# A helical minibinder against an ArsR family transcriptional regulator

The binder covers a mostly helical surface of this bacterial ArsR family transcriptional regulator, where a broad patch of aromatic and aliphatic side chains is edged by arginines.

Target sequence: MIKAVAISAFGALAHEHRLQVFRMLIRKGPGGISAGDIAHRLGVPPSSLSFHLGQLERAGLIKSWRDQRRIIYAADIDGTRRVLTFLTEDCCDGHPEICGGLIAGNKARKGTPQRN

Starting binder sequence: HSLLYMQLEGLAEFAEALRTKNPREAFDEMARKFLRKFPSEEGKRFLRKFARGIAYVFGLSAEELLRIAEKYAQ

Here is the predicted structure of the unmutated complex.
């Protein structure tokens, strides 16, 4: 389960335009960028961008909300934190063998979660 | 906020390298570019943790990836 989340995130980023969007939104921060501005900066048709934004959002890497008449996109802090936490913390509270045993199964994690 | 966004930039660098390289080569490229941008102790600490995570996900030697990270941390 947790390993599959990381692999899903890498799959969503494995496209030139999706990677450019993700970097753009990371650098902008929580205020985000409108769909129109993203399309303009990339020089791509809005329909093409909509597909890429959907792929990123389905992977939990970006999120959107309405601001007046615009749809604003930003990096999804909760979703990206889950991926980063898996990759950078001692998952399973310092028992990496437990995480290694989870590769083939989607076991529930045991251990004391850390606040972030 | 800047710590999280540094980490997200590292994730993006690795994902970009993976488009054309195997995971070990992708990590080597990511490590070099990342520490050029973020040579701080926070950046180095993140890279070491990221190395262990990538080694786990892709079935690589954590020791080898940590050696790569230390190579660029100097």
């Amino acid at each position: 389960m947790i390993k599959a989340v990381a692999i899903s995130a890498f799959g969503a980023l494995a496209h030139e335009h999706r990677l450019q969007v993700f970097r753009m939104l990371i650098r902008k921060g929580p205020g985000g960028i409108s769909a129109g501005d993203i399309a303009h900066r990339l020089g791509v048709p809005p329909s093409s961008l909509s597909f890429h934004l959907g792929q990123l959002e389905r992977a939990g890497l970006i999120k959107s909300w309405r601001d007046q008449r615009r749809i604003i996109y930003a990096a999804d802090i909760d979703g990206t934190r889950r991926v980063l936490t898996f990759l950078t913390e001692d998952c399973c509270d310092g028992h990496p063998e437990i995480c290694g045993g989870l590769i083939a199964g989607n076991k529930a994690r045991k251990g004391t979660p850390q606040r972030n | 906020h800047s710590l999280l966004y540094m980490q997200l930039e590292g994730l993006a660098e690795f994902a970009e390298a993976l488009r054309t390289k195997n995971p070990r080569e992708a990590f080597d490229e990511m490590a070099r570019k990342f520490l050029r941008k973020f040579p701080s102790e926070e950046g180095k600490r993140f890279l070491r943790k990221f190395a262990r995570g990538i080694a786990y996900v892709f079935g690589l030697s954590a020791e080898e990836l940590l050696r790569i990270a230390e190579k660029y941390a100097q």

The 74-residue binder lays helix 1 across target Phe10, Phe22, Ile26 and Leu84, with glutamates facing target Arg23 and Arg27. Its helix 3 covers target Phe86, Leu87 and Thr88 and also reaches Phe10.

All structures and outcomes here are computed predictions, and nothing has been measured. Each variant edits the best binder so far, called the reference, and replaces it only if predicted to bind better.

## Leu11→Met

Binder Leu11, in helix 1, rests against target Phe10, Val83 and Leu84. The predicted consequence of changing it to methionine is that binding holds. Met11 keeps those partners and adds target Phe22, so the site seems to accept another flexible hydrophobic residue without rewarding its reach.

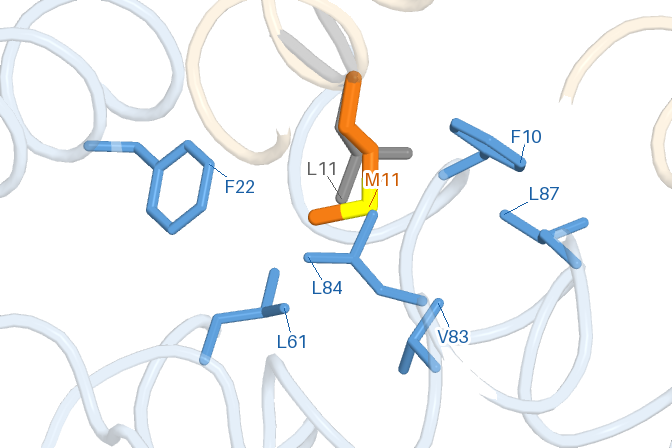
Leu11→Met near target Phe10, Phe22, Val83 and Leu84, with the old side chain gray, the new one orange and target residues blue. Here and below, any dashes link polar atoms that lie close in one sampled model; the text counts only contacts that most of the models share.

## Phe50→Val

In helix 3, binder Phe50 leans on target Leu87. With valine in place, the target is predicted to be engaged about as well as by the reference. Val50 still meets Leu87, suggesting the ring is dispensable, although binder Ala12 loses target Phe22 and binder Ile54 loses target Phe10.

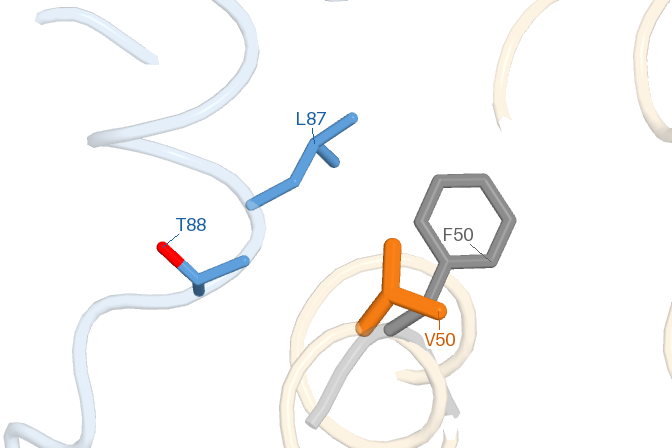
Phe50→Val beside target Leu87 and Thr88.

## Leu8→Asn/Leu11→Pro

Binder Leu8 sits against target Ile26, Thr80 and Leu84, one turn from Leu11 and its hydrophobic partners. For the variant with asparagine and proline at these positions, the modelled interface binds worse. The binder can no longer be placed reliably. Proline may disrupt helix 1 and asparagine may bury a polar amide, but their effects cannot be separated.

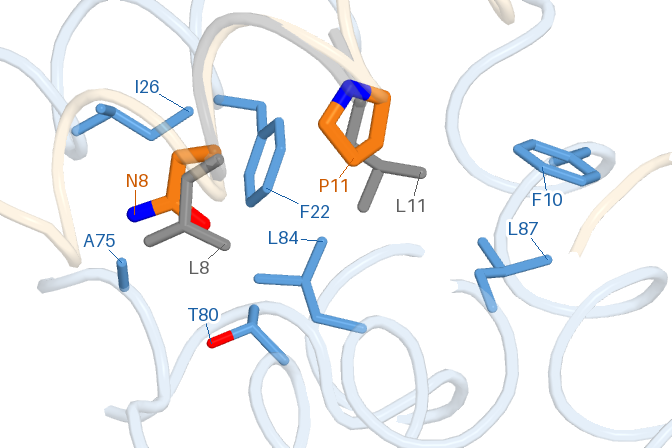
Leu8→Asn/Leu11→Pro laid onto the earlier design's pose, near target Phe10, Ile26, Thr80 and Leu84.

## Leu11→His

Histidine now replaces the leucine facing target Phe10, Val83 and Leu84. The computed consequence is that binding worsens, and no dependable pose emerges. Since leucine and methionine both serve here, the polar ring probably suits these greasy surroundings poorly.

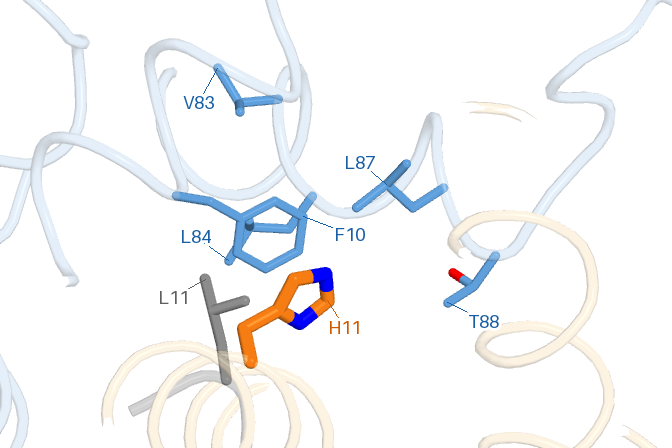
Leu11→His among target Phe10, Val83, Leu84 and Leu87.

## Glu13→Lys/Ala15→Ile

In binder helix 1, Glu13 forms a salt bridge with target Arg23, and Ala15 touches target Leu13. With lysine and isoleucine in their places, predicted engagement is worse than the reference's. The binder's placement becomes uncertain. Lysine could repel Arg23, or branched isoleucine could crowd Leu13; either or both may be responsible.

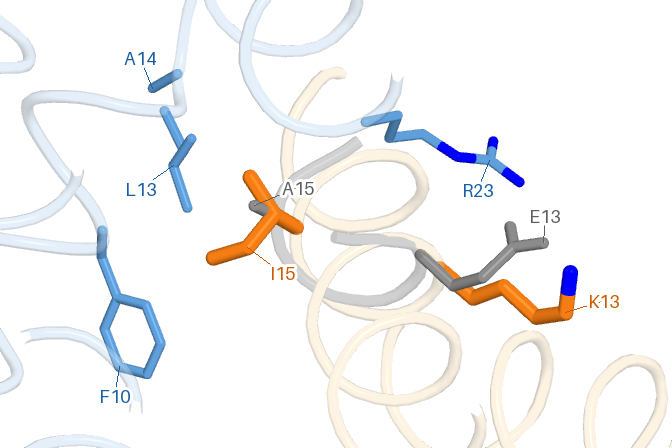
Glu13→Lys/Ala15→Ile with target Phe10, Leu13, Ala14 and Arg23.

## Val57→Leu

Binder Val57, in helix 3, contacts target Phe86. For the leucine variant, the interface is expected to bind much as before. Leu57 additionally reaches target Lys3, Ile7 and Phe10, so there appears to be room, but filling it brings no evident benefit.

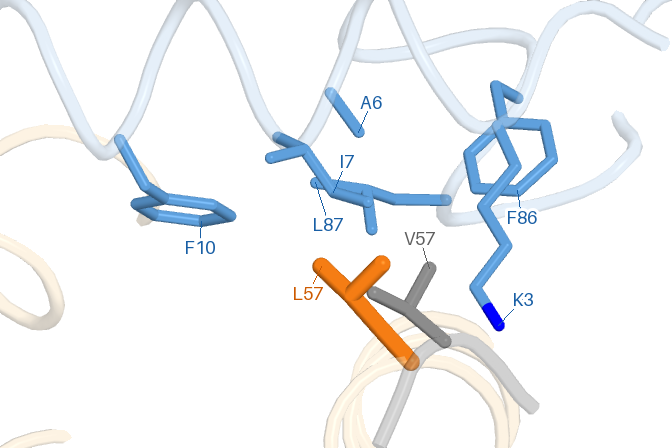
Val57→Leu near target Lys3, Ile7, Phe10 and Phe86.

## Lys49→Arg

Binder Lys49, also in helix 3, lies along target Thr88. When it becomes arginine, predicted binding holds. Arg49 retains that contact and forms a salt bridge with target Asp90, in a loop. The two long, positive side chains look interchangeable here.

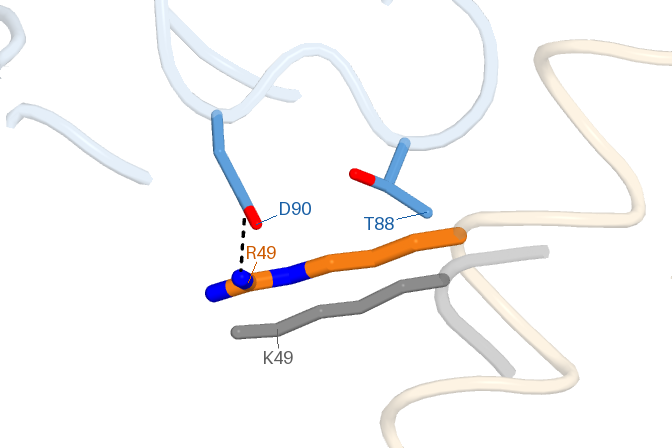
Lys49→Arg beside target Thr88 and Asp90.

## Phe58→Leu

From helix 3, binder Phe58 meets target Phe10. With leucine in place, the target is engaged worse than by the reference in the prediction. There is no trustworthy pose to inspect, but a smaller aliphatic side chain may be unable to replace the packing between two aromatic rings.

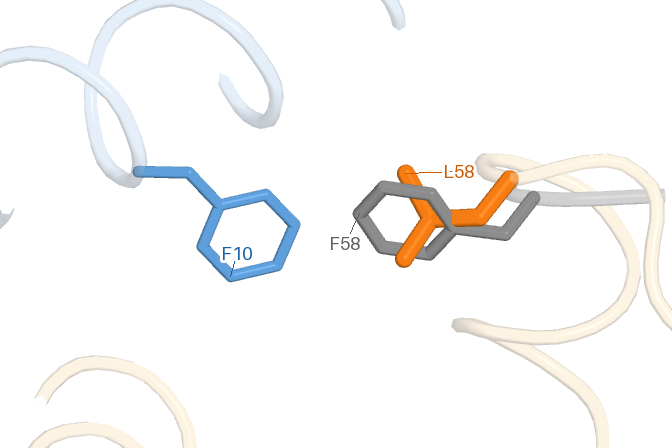
Phe58→Leu next to target Phe10.

## Glu16→Leu

Binder Glu16, in helix 1, touches target Leu19 and pairs with target Arg23. For the leucine variant, the modelled interface binds about the same. Leu16 keeps Leu19 but gives up the salt bridge, which is either dispensable or offset by changes elsewhere, such as a new hydrogen bond from binder Tyr5 to target Arg27.

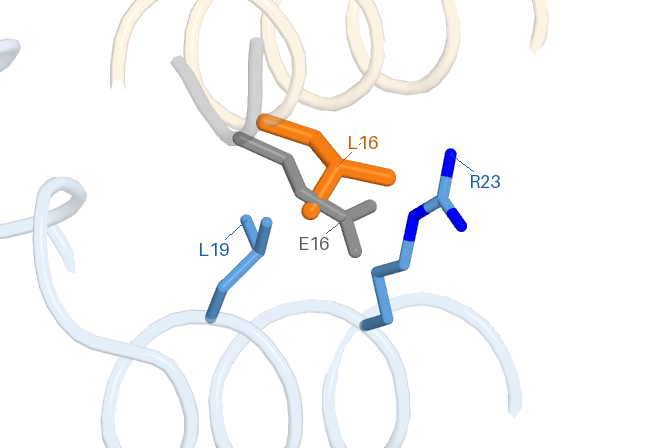
Glu16→Leu with target Leu19 and Arg23.

## His1→Ser

His1, at the binder's N-terminus, has no lasting contact with the target. The predicted consequence of serine here is that binding improves, and this variant becomes the reference. Ser1 only grazes target Asn116, while target Ile26 trades its contact with binder Tyr5 for one with binder Glu9. These small changes do not readily explain the gain.

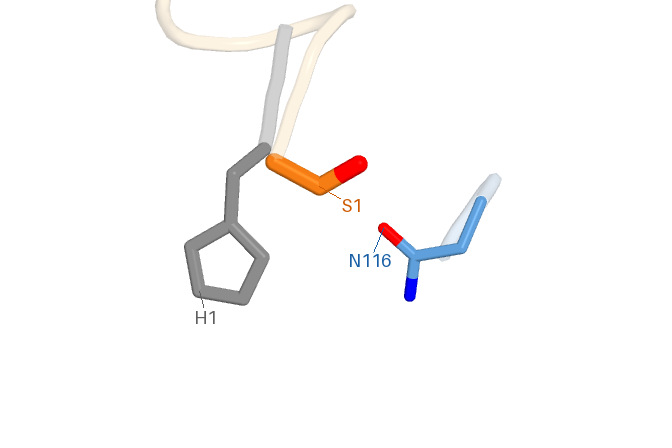
His1→Ser near target Asn116.

## Leu18→Arg

In the reference, Leu18 of binder helix 1 just brushes target Phe10. With arginine in place, the target is predicted to be engaged better, and the edit is kept. Arg18 finds no consistent target partner, though binder Tyr5 regains target Ile26. A charged residue may suit this marginal position better than a partly exposed leucine.

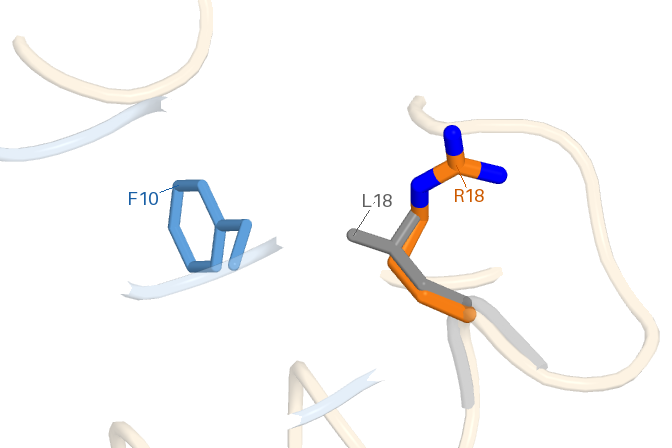
Leu18→Arg near target Phe10.

## Glu13→Asn/Arg45→Tyr

Binder Glu13 bridges to target Arg23, whereas binder Arg45, in helix 3, makes no persistent target contact. For the variant carrying asparagine and tyrosine, the computed interface binds better, and both edits go forward. Asn13 hydrogen-bonds to Arg23, so a neutral partner apparently suffices, while Tyr45 also lacks a steady partner. The contacts leave the gain unexplained, and neither edit can be credited alone.

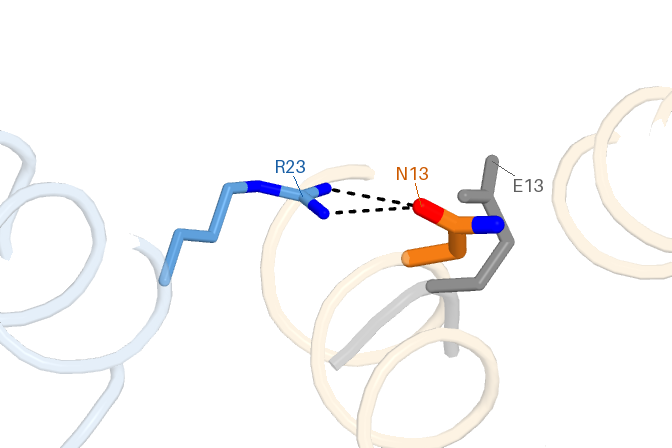
Glu13→Asn beside target Arg23.

## Leu4→Phe

Early in helix 1, binder Leu4 nestles against target Ile77 and Arg81. When it becomes phenylalanine, predicted binding worsens. The ring keeps both partners and adds target Leu84, but binder Tyr5 loses target Arg27 and binder Glu9 loses target Ile26. The added bulk may nudge this end of the helix out of its seat.

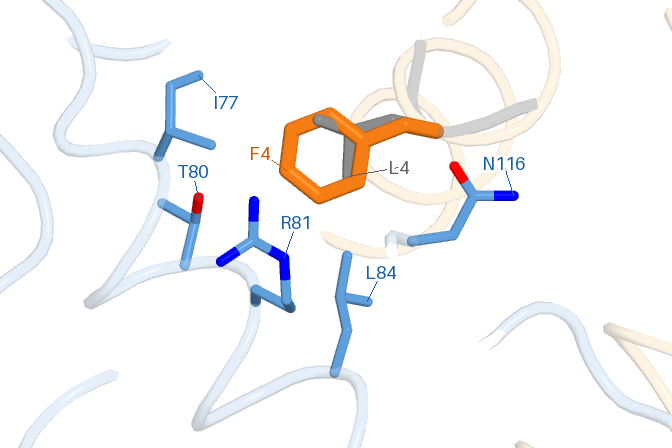
Leu4→Phe near target Ile77, Arg81 and Leu84, with the old binder laid onto the new pose.

## Lys49→Thr

In the current reference, binder Lys49 both touches target Thr88 and forms a salt bridge with target Asp90. With threonine in place, modelled engagement is worse. Thr49 keeps only Thr88, and the binder shifts, its Arg19 pairing with target Glu16. Given that arginine is tolerated, length and positive charge probably matter here.

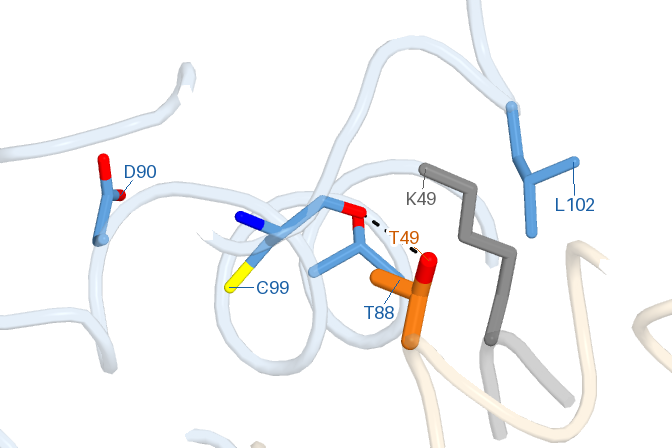
Lys49→Thr with target Thr88, Asp90, Cys99 and Leu102.

## Ala12→Leu

Binder Ala12, midway along helix 1, fits against target Phe22 and Arg23. For the leucine variant, the interface is predicted to bind far worse. Leu12 has the same neighbours, but binder Leu4, Tyr5 and Glu9 lose their packing with target Ile77, Arg27 and Ile26, respectively. The larger side chain likely props the helix away from the surface.

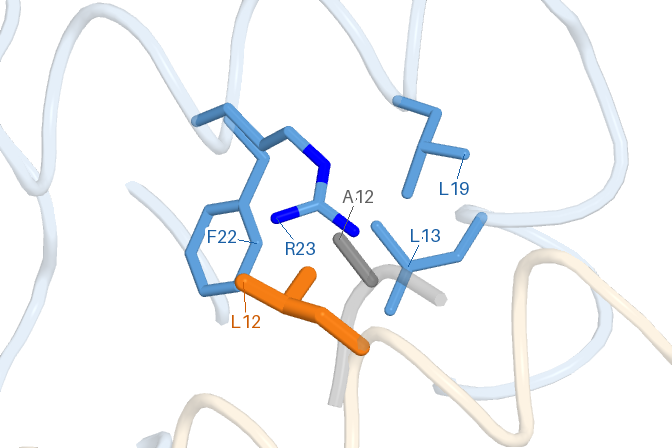
Ala12→Leu among target Leu13, Leu19, Phe22 and Arg23.

## Phe58→Tyr

This edit adds a hydroxyl to binder Phe58, which rests on target Phe10. The computed consequence is that binding worsens greatly. Tyr58 still meets Phe10, so the contacts do not account for the drop. The hydroxyl may be costly to bury; together with the leucine result, this suggests a preference for a wholly nonpolar ring.

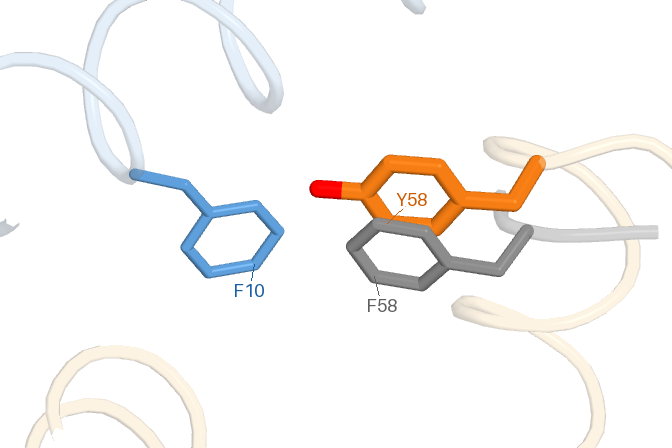
Phe58→Tyr next to target Phe10.

## His1→Ser/Glu13→Asn/Leu18→Arg/Arg45→Tyr

The best design carries these four edits. It is predicted to bind far better than the starting binder, with a confidently modelled interface.

Final binder sequence: SSLLYMQLEGLANFAEARRTKNPREAFDEMARKFLRKFPSEEGKYFLRKFARGIAYVFGLSAEELLRIAEKYAQ

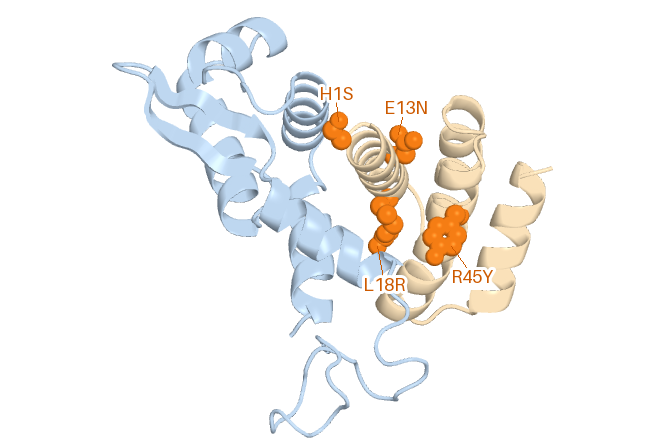
The whole final complex, with the target pale blue, the binder pale orange and side chains that differ from the start as orange spheres.

## What this target wants from a binder

The predictions favor keeping the hydrophobic centre and adjusting its margins. Binder Leu11, Phe14, Ile54 and Phe58 surround target Phe10, while binder Leu4 and Leu8 cover target Ile77 and Leu84. Binder helix 3 lies over target Phe86 to Thr88, with its Gly53 making a backbone hydrogen bond to target Leu87.

Among the binder residues tried, the predictions favor leucine at 4, leucine or methionine at 11, small alanine at 12 and phenylalanine at 58. Positions 50 and 57 tolerate some change in hydrophobic size. At the margins, the favored choices are lysine or arginine at 49, facing target Asp90, along with serine at 1 and arginine at 18. Asn13 and Tyr45 are supported only as a pair.

The predictions argue against extra bulk at binder positions 4 and 12, polar groups at 11 and 58, loss of the ring at 58, and a short neutral residue at 49. They also disfavor the combinations Leu8→Asn/Leu11→Pro and Glu13→Lys/Ala15→Ile. Added contacts alone do not ensure better predicted binding, and keeping helix 1 closely seated appears to matter more.